Biochemist: A tryptophan sits among the helices that form this site on PhoU, the phosphate-specific transport system accessory protein. We have a three-helix minibinder against it.

Target: MLRSDYDRNLTDLQTDLAEMGSLVESATQLALSALESQNVGLAQQVIDADDDIDRLQDALESKCVMLLATQQPAATDLRAVLCAVHIAAELERMGDYAEGIAKICIRIGDQPLVKPLIDIPRMAELALKMLDESLLAYTSRDEWLARKVCADDDAIDDLYNQIYRELLTYMLSDPRTIERATYLLWVAHNLERIADRATNIGERVLWLVTGNTVGNRPENRSLR

Starting binder: MSEELREEIRARARRAYEDMREIMDDEDLPFAERVLADLAFLSSNSPEAVHAYIKRIPPRPRR

Here is the predicted structure of the unmutated complex.
């Protein structure tokens, strides 16, 4: 393995991951904007653009295969390439959840939202911050930042449970709101799934940095 | 809560569940099932039990 070739190839993978992350961010933000304005046309644009994330994943995986076949990295260098494959898969799933928010917007159509969106956009901001920090933790091999991303899941869980309880209260007060409130619960679920995928990226970075090959060692459990 | 109101909650919960089930991947179905179960609880219990239940809904399970 030539070190300079490996470093250049790894940097290229990191650039592709950053582009995938940017597409997930854009899809999530546009889906939320479509939901807030009940803009079915904008929601459809988010759905139509989802193929871009899949194409980047396919290209990244092909680069990873070629890197492994030609450079034969070992130890930490091999783990970094495997992390890139895992991160790309998490980003694709996040993209699917963002697309799901756009699909919910279409299903709502012009039906009145049961309440103004306040906590859902805040939840989206936090999830996307966790995404950004998880990718930075990978490229910087930053153990502390990876642990922070995993710990930030508590704030997501708190927001999710607050939204869940509030919408159940609406349903209790007026059963006619059940379907429309369920759509907003579904949006919050997808945002929680995006944040959960960001914590998976953080956990892979911890695996990369710490070198642990046995997943449930006591040190790894304390990081959670 | 009248029995008519309870029946309306059940009917709407079933429609919401079926709507979600038609679209969701299998890995997300536990969310839809939880929503249905919580709405079944709302339609089957006293107002006091329902309000206490809603206040105790925990953080989403484990990581």

Structural biologist: That tryptophan is W186. Residues numbered up to 63 here are the binder's, and higher ones are the target's. All structures and effects of sequence changes are computed predictions, not measurements.

Biochemist: The first trial makes E27->D, I57->V, P58->A and P59->A. E27 pairs with R93 and R197, I57 lies against Y164, R165 and L168, and the prolines sit by N161. Would this hurt binding?

Structural biologist: No, it likely has no real effect, so the start remains the parent sequence. D27 loses the salt bridges and V57 touches less, while A59 gains Y160, Y164 and a backbone hydrogen bond to N161. These may cancel.

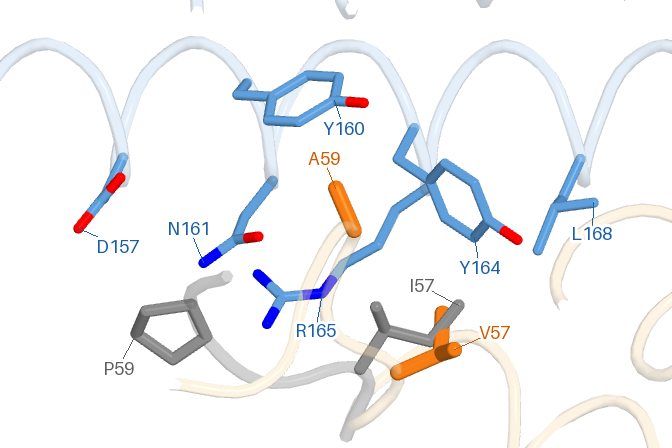
I57->V and P59->A near Y160, N161 and Y164, with old side chains gray, new ones orange and target residues blue. Only one of the repeated predictions is pictured each time, with dashes for its possible hydrogen bonds; the text counts only contacts that most of the models share.

Biochemist: Next come R12->Y, P59->T, R60->W and R63->L. R12 in helix 1 pairs with E179, and R60 in the tail with E192. P59 grazes N161, and R63 is free. Does the modelled complex tighten or loosen?

Structural biologist: It loosens. Y12 still contacts P175, but W60 moves to D158 and L159. Neutral rings cannot replace those salt bridges, which probably explains the drop.

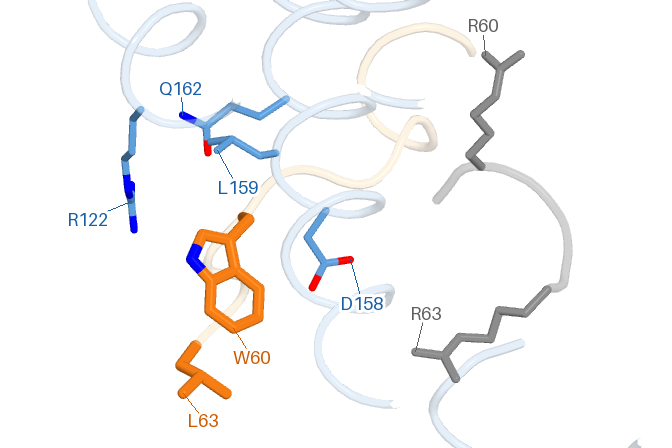
R60->W and R63->L near D158, L159 and Q162, with the old binder overlaid on the new pose.

Biochemist: Take E8->R, A13->M, V35->L and R60->D. E8 touches P175, A13 brushes I178, V35 meets Y164, and R60 holds E192. Where does this land relative to the parent sequence?

Structural biologist: Below it in predicted binding. L35 reaches more hydrophobic surface, but R8 and D60 make no lasting contact. E192 plausibly repels the aspartate.

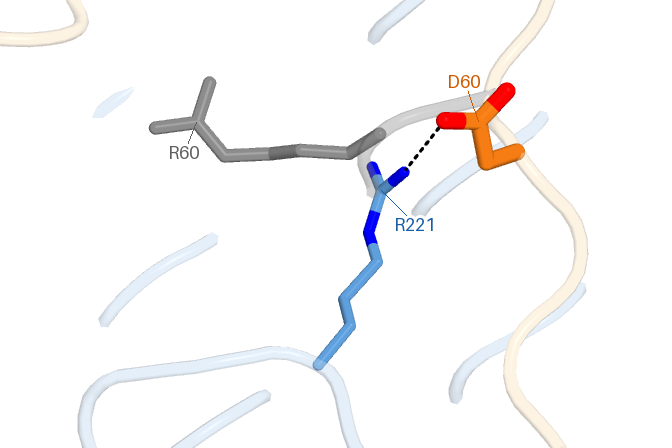
R60->D with target R221, the old binder overlaid on the new pose.

Biochemist: Now E18->A, D28->P, K55->R and I57->V. D28 hydrogen-bonds to Y97 and H189, I57 covers Y164, K55 skims R165, and E18 is free. Which way does predicted affinity move?

Structural biologist: Sharply downward. P28 loses those bonds, neighboring E27 releases R93, and V57 disengages. Proline may distort helix 2, though its effect isn't isolated.

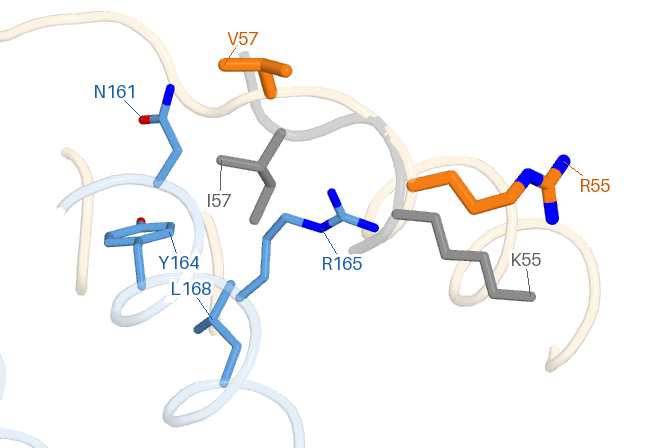
I57->V and K55->R near Y164, R165 and L168.

Biochemist: Consider D19->E, I23->F, P47->L and P59->G. D19 bonds to R107 and Y183, I23 rests on R107 and W186, P47 is free, and P59 grazes N161. Can this out-bind the parent sequence?

Structural biologist: Yes, it is predicted to, and it becomes the parent sequence. The longer E19 keeps both bonds and adds packing against those partners. F23 retains the isoleucine's contacts, L47 brushes L172, and G59's backbone bonds to N161. Better reach and a more flexible tail may both contribute.

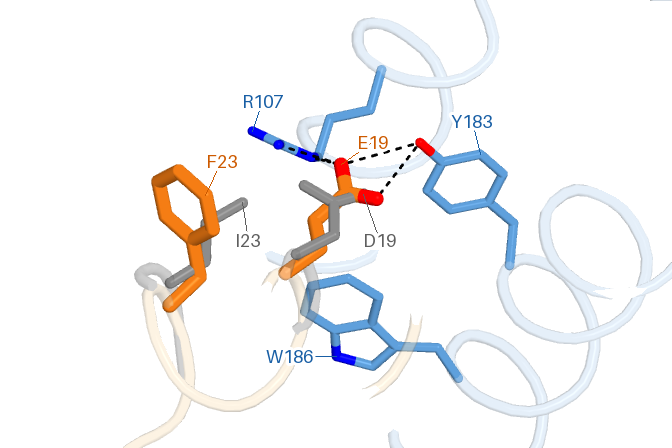
D19->E and I23->F near R107, Y183 and W186.

Biochemist: Then L5->S, A16->H, E19->H and R34->K. L5 touches P175, A16 faces T182, E19 holds R107 and Y183, and R34 lies on Y164. Would these hurt?

Structural biologist: Yes, they're predicted to. H16 adds contacts, but S5 and K34 withdraw, R15 releases E179, and H19 loses both bonds. Missing the negative charge beside R107 is a likely cost.

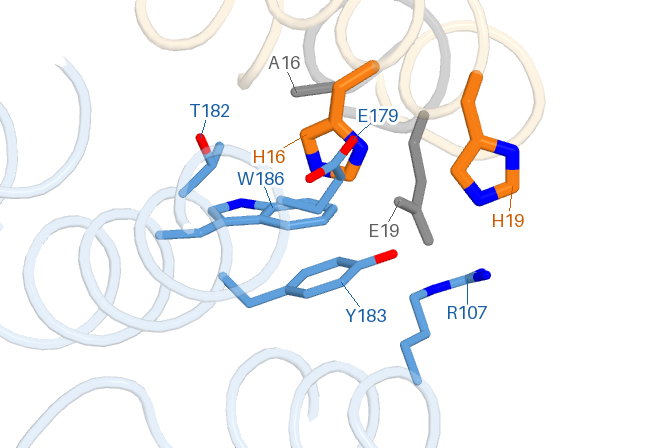
A16->H and E19->H near R107, E179, T182 and Y183.

Biochemist: What about E8->F, E19->A, D38->N and L47->I? E8 meets P175, E19 pairs with R107, D38 bonds to Y164, and L47 brushes L172. Is the modelled complex tighter or looser?

Structural biologist: Much looser. F8 and I47 add packing and N38 keeps its bond, but A19 can bond to neither R107 nor Y183. Extra packing apparently cannot compensate.

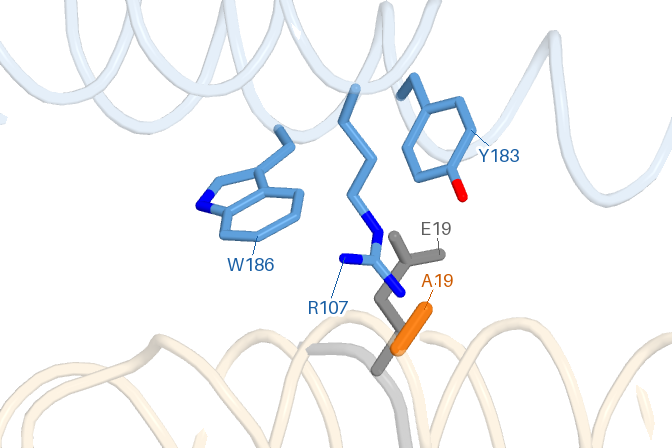
E19->A near R107, Y183 and W186.

Biochemist: The next trial has M24->G, R34->K and I57->V. M24, in the loop after helix 1, touches W186. R34 and I57 both lie on Y164. Where does it land against the parent sequence?

Structural biologist: Above it in the prediction, so all three carry forward. G24 largely vacates W186, and D28 switches from Y97 to bond with that tryptophan. K34 hydrogen-bonds to Y164, and V57 keeps its backbone bond to R165. Glycine may let helix 2 settle differently, but the credit can't be divided.

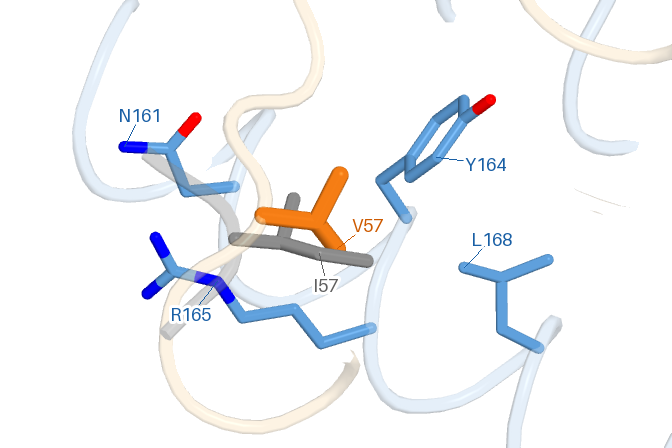
I57->V near Y164, R165 and L168.

Biochemist: Now D28->I, I54->R, V57->K and R60->W. D28 bonds to W186 and H189, I54 in helix 3 covers R165 and L168, and V57 meets Y164. R60 now pairs with D153, D157 and E192. Where does predicted affinity go?

Structural biologist: Far downward, and the binder shifts. K57 finds D158, but R54 disengages, I28 cannot hydrogen-bond, and W60 forfeits the salt bridges. Putting charges on hydrophobic surface while removing them from polar sites probably costs both ways.

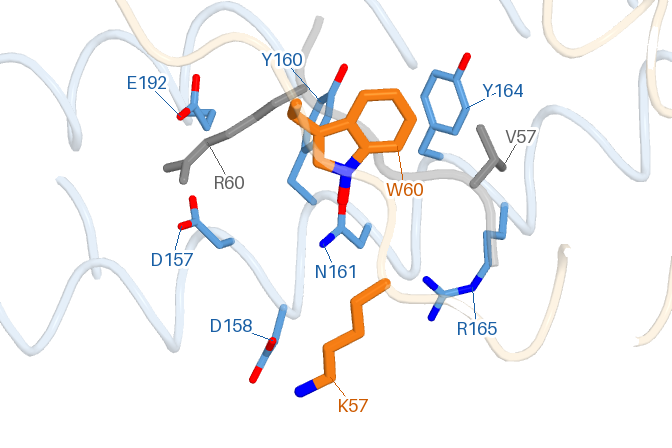
R60->W and V57->K near D158, Y160, Y164 and E192.

Biochemist: Take D28->L, F31->W and K34->Y, all in helix 2. D28 bonds to W186 and H189, F31 nestles against both and L185, and K34 bonds to Y164. Can this out-bind the parent sequence?

Structural biologist: No, it is predicted to fall short. W31 keeps the packing and adds a bond to Y160, but L28 and Y34 merely touch their partners. Their lost hydrogen bonds may outweigh the gain.

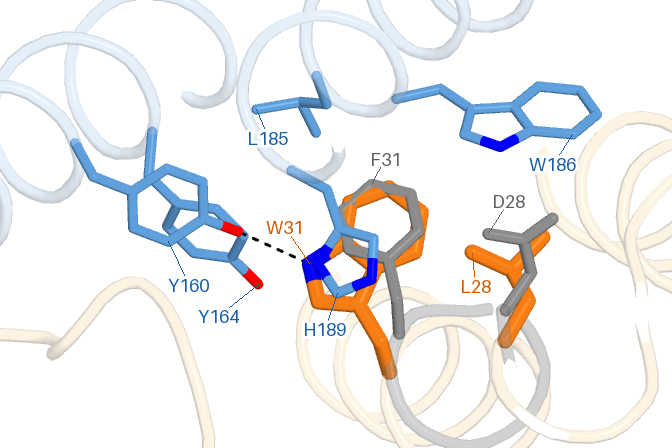
F31->W and D28->L near Y160, L185, W186 and H189.

Biochemist: Next are R12->K, K34->T, V35->M and L42->F. R12 holds E179 and P175's backbone, K34 and V35 meet Y164, and L42 skims L168 and L172. Would binding suffer?

Structural biologist: Yes, badly, by prediction. F42 packs more closely, but M35 turns toward T182 and L185, and T34 hardly reaches Y164. K12 makes neither of arginine's bonds, suggesting that charge alone is insufficient there.

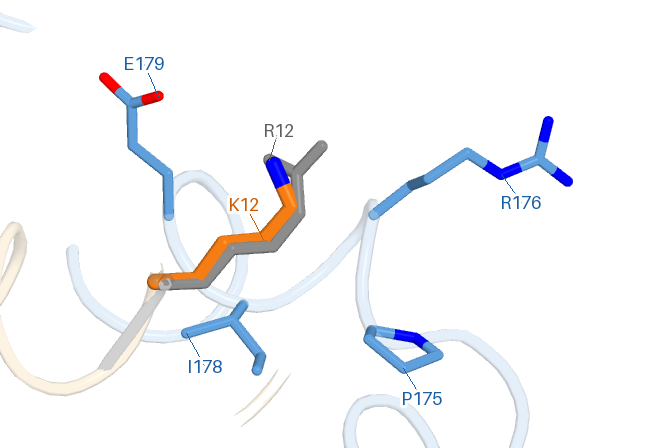
R12->K near P175, R176, I178 and E179.

Biochemist: And R12->P, V35->L and D38->K? R12 grips P175 and E179, V35 rests on Y164, and D38 bonds to it. Does the modelled complex tighten or loosen?

Structural biologist: It loosens greatly. P12 retains only I178 and may kink helix 1. L35 leaves Y164, and both K34 and K38 lack a hydrogen bond to it, so two regions probably suffer together.

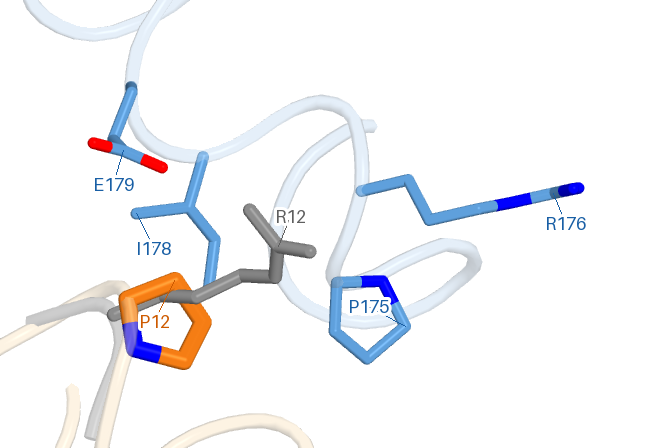
R12->P near P175, I178 and E179.

Biochemist: Consider A16->L, E19->T and K34->E. A16 faces T182, E19 bonds to R107 and Y183, and K34 to Y164. Where does this rank against the parent sequence?

Structural biologist: Far below it in predicted binding. L16 gains no new partner, T19 touches R107 without pairing, and E34 loses the Y164 bond. Threonine seems poorly suited, being short and uncharged.

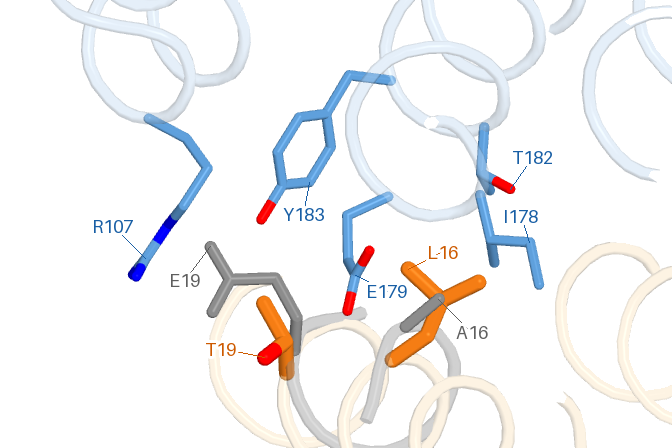
E19->T and A16->L near R107, T182 and Y183.

Biochemist: Now A13->Q, E19->M and R60->Y. A13 grazes I178, E19 pairs with R107, and R60 with the acidic cluster. Which way does predicted affinity move?

Structural biologist: Downward. Q13 adds nothing, M19 lies against T182 and Y183, and Y60 only skims Y160 and N161. Both positions lose their salt bridges, the likely cause.

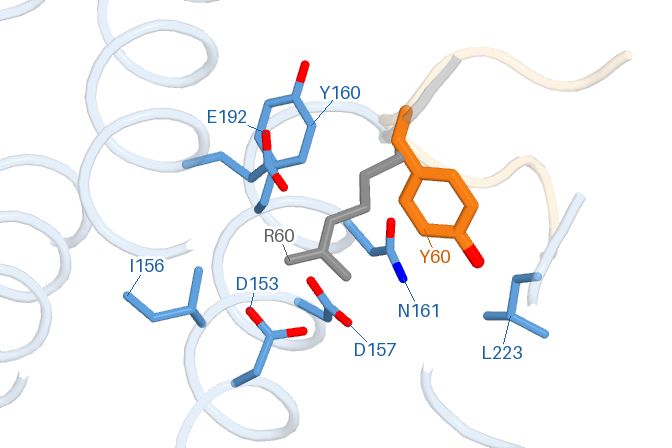
R60->Y near D153, D157, Y160 and E192.

Biochemist: Then A16->G, E27->R and R60->K. A16 touches T182, E27 holds Y97, R193 and R197, and R60 sits among the acids. Can this out-bind the parent sequence?

Structural biologist: No, it is a predicted tie, and the parent sequence stays. G16 leaves T182, R27 finds D96, and K60 still pairs with D157 and E192. Position 60 seems to need mainly a positive charge, while 27 can change partners.

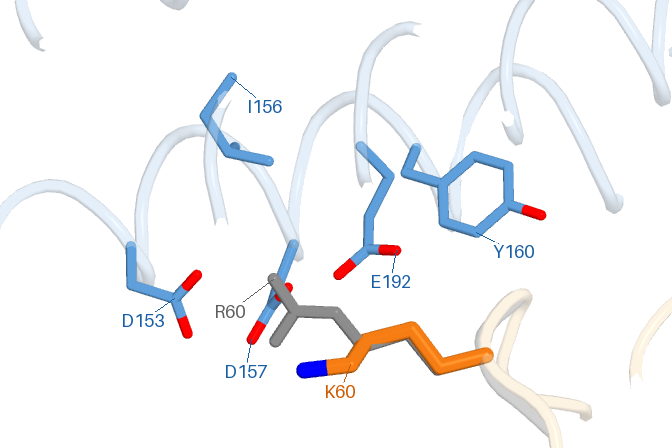
R60->K near D157, Y160 and E192.

Biochemist: Take E19->D, F31->Q and D38->S. E19 bonds to R107 and Y183, F31 lies against L185, W186 and H189, and D38 bonds to Y164. Would these hurt?

Structural biologist: Yes, severely, according to the prediction. D19 and S38 keep their bonds, while Q31 bonds to Y160 but abandons L185 and W186. Losing the aromatic ring there is the likeliest cause.

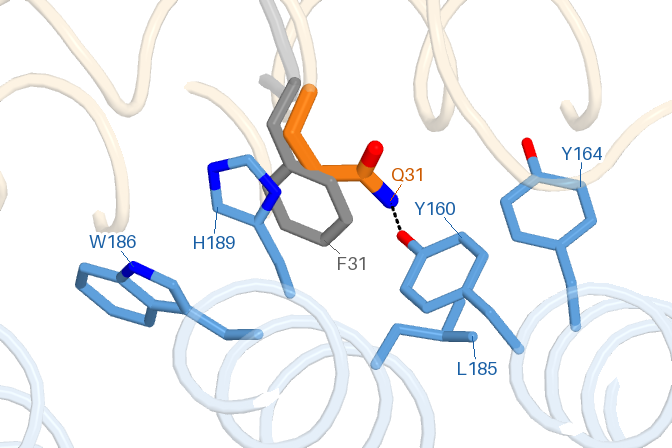
F31->Q near Y160, L185, W186 and H189.

Biochemist: What of R15->Y, E27->R, D28->R and G59->Q? R15 pairs with E179, E27 with R193 and R197, D28 bonds to W186 and H189, and G59 to N161. Is the modelled complex tighter or looser?

Structural biologist: Considerably looser. Y15 loses the salt bridge and Q59 the backbone bond. R28 trades its bonds for one to N190, and R27 pairs with D96 but sits near the positive R93. Since R27 appeared in a tie, the other changes, or adjacent arginines facing a basic patch, are more suspect.

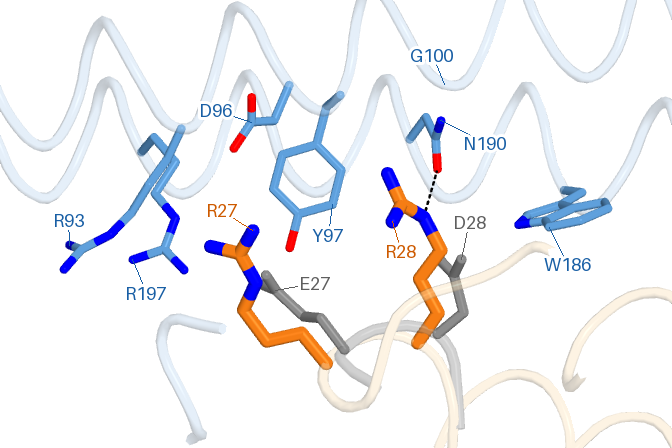
E27->R and D28->R near R93, D96, W186 and N190.

Biochemist: Which design comes out best overall?

Structural biologist: The one carrying D19->E, I23->F, M24->G, R34->K, P47->L, I57->V and P59->G. Its modelled interface is confident, and it is predicted to bind far better than the start.

Final binder: MSEELREEIRARARRAYEEMREFGDDEDLPFAEKVLADLAFLSSNSLEAVHAYIKRVPGRPRR

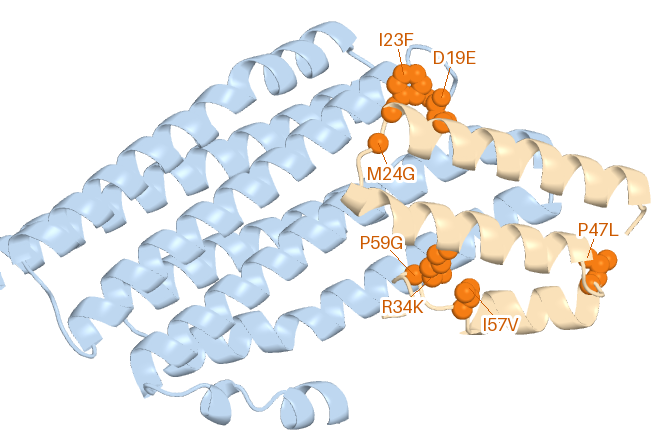
The final complex, with the target pale blue, the binder pale orange and changed side chains as orange spheres.

Biochemist: So what does this target want from a binder?

Structural biologist: The predictions favor an aromatic center surrounded by matched charges and hydrogen bonds, though changes came in groups, so each assignment is an inference. F31 covers L185 and W186, with D28 bonding to W186 and H189. Helix 1 needs arginine at 12 for E179 and P175, and an acid at 19, preferably glutamate, for R107 and Y183. The tail needs arginine or lysine at 60 for D157 and E192. K34, V35, D38 and V57 surround Y164, and hydrophobic I54 covers L168.

The predictions disfavor proline at 12 or 28, a polar replacement for F31, neutral residues at 19 or 60, and exchanging these polar bonds for extra hydrophobic bulk.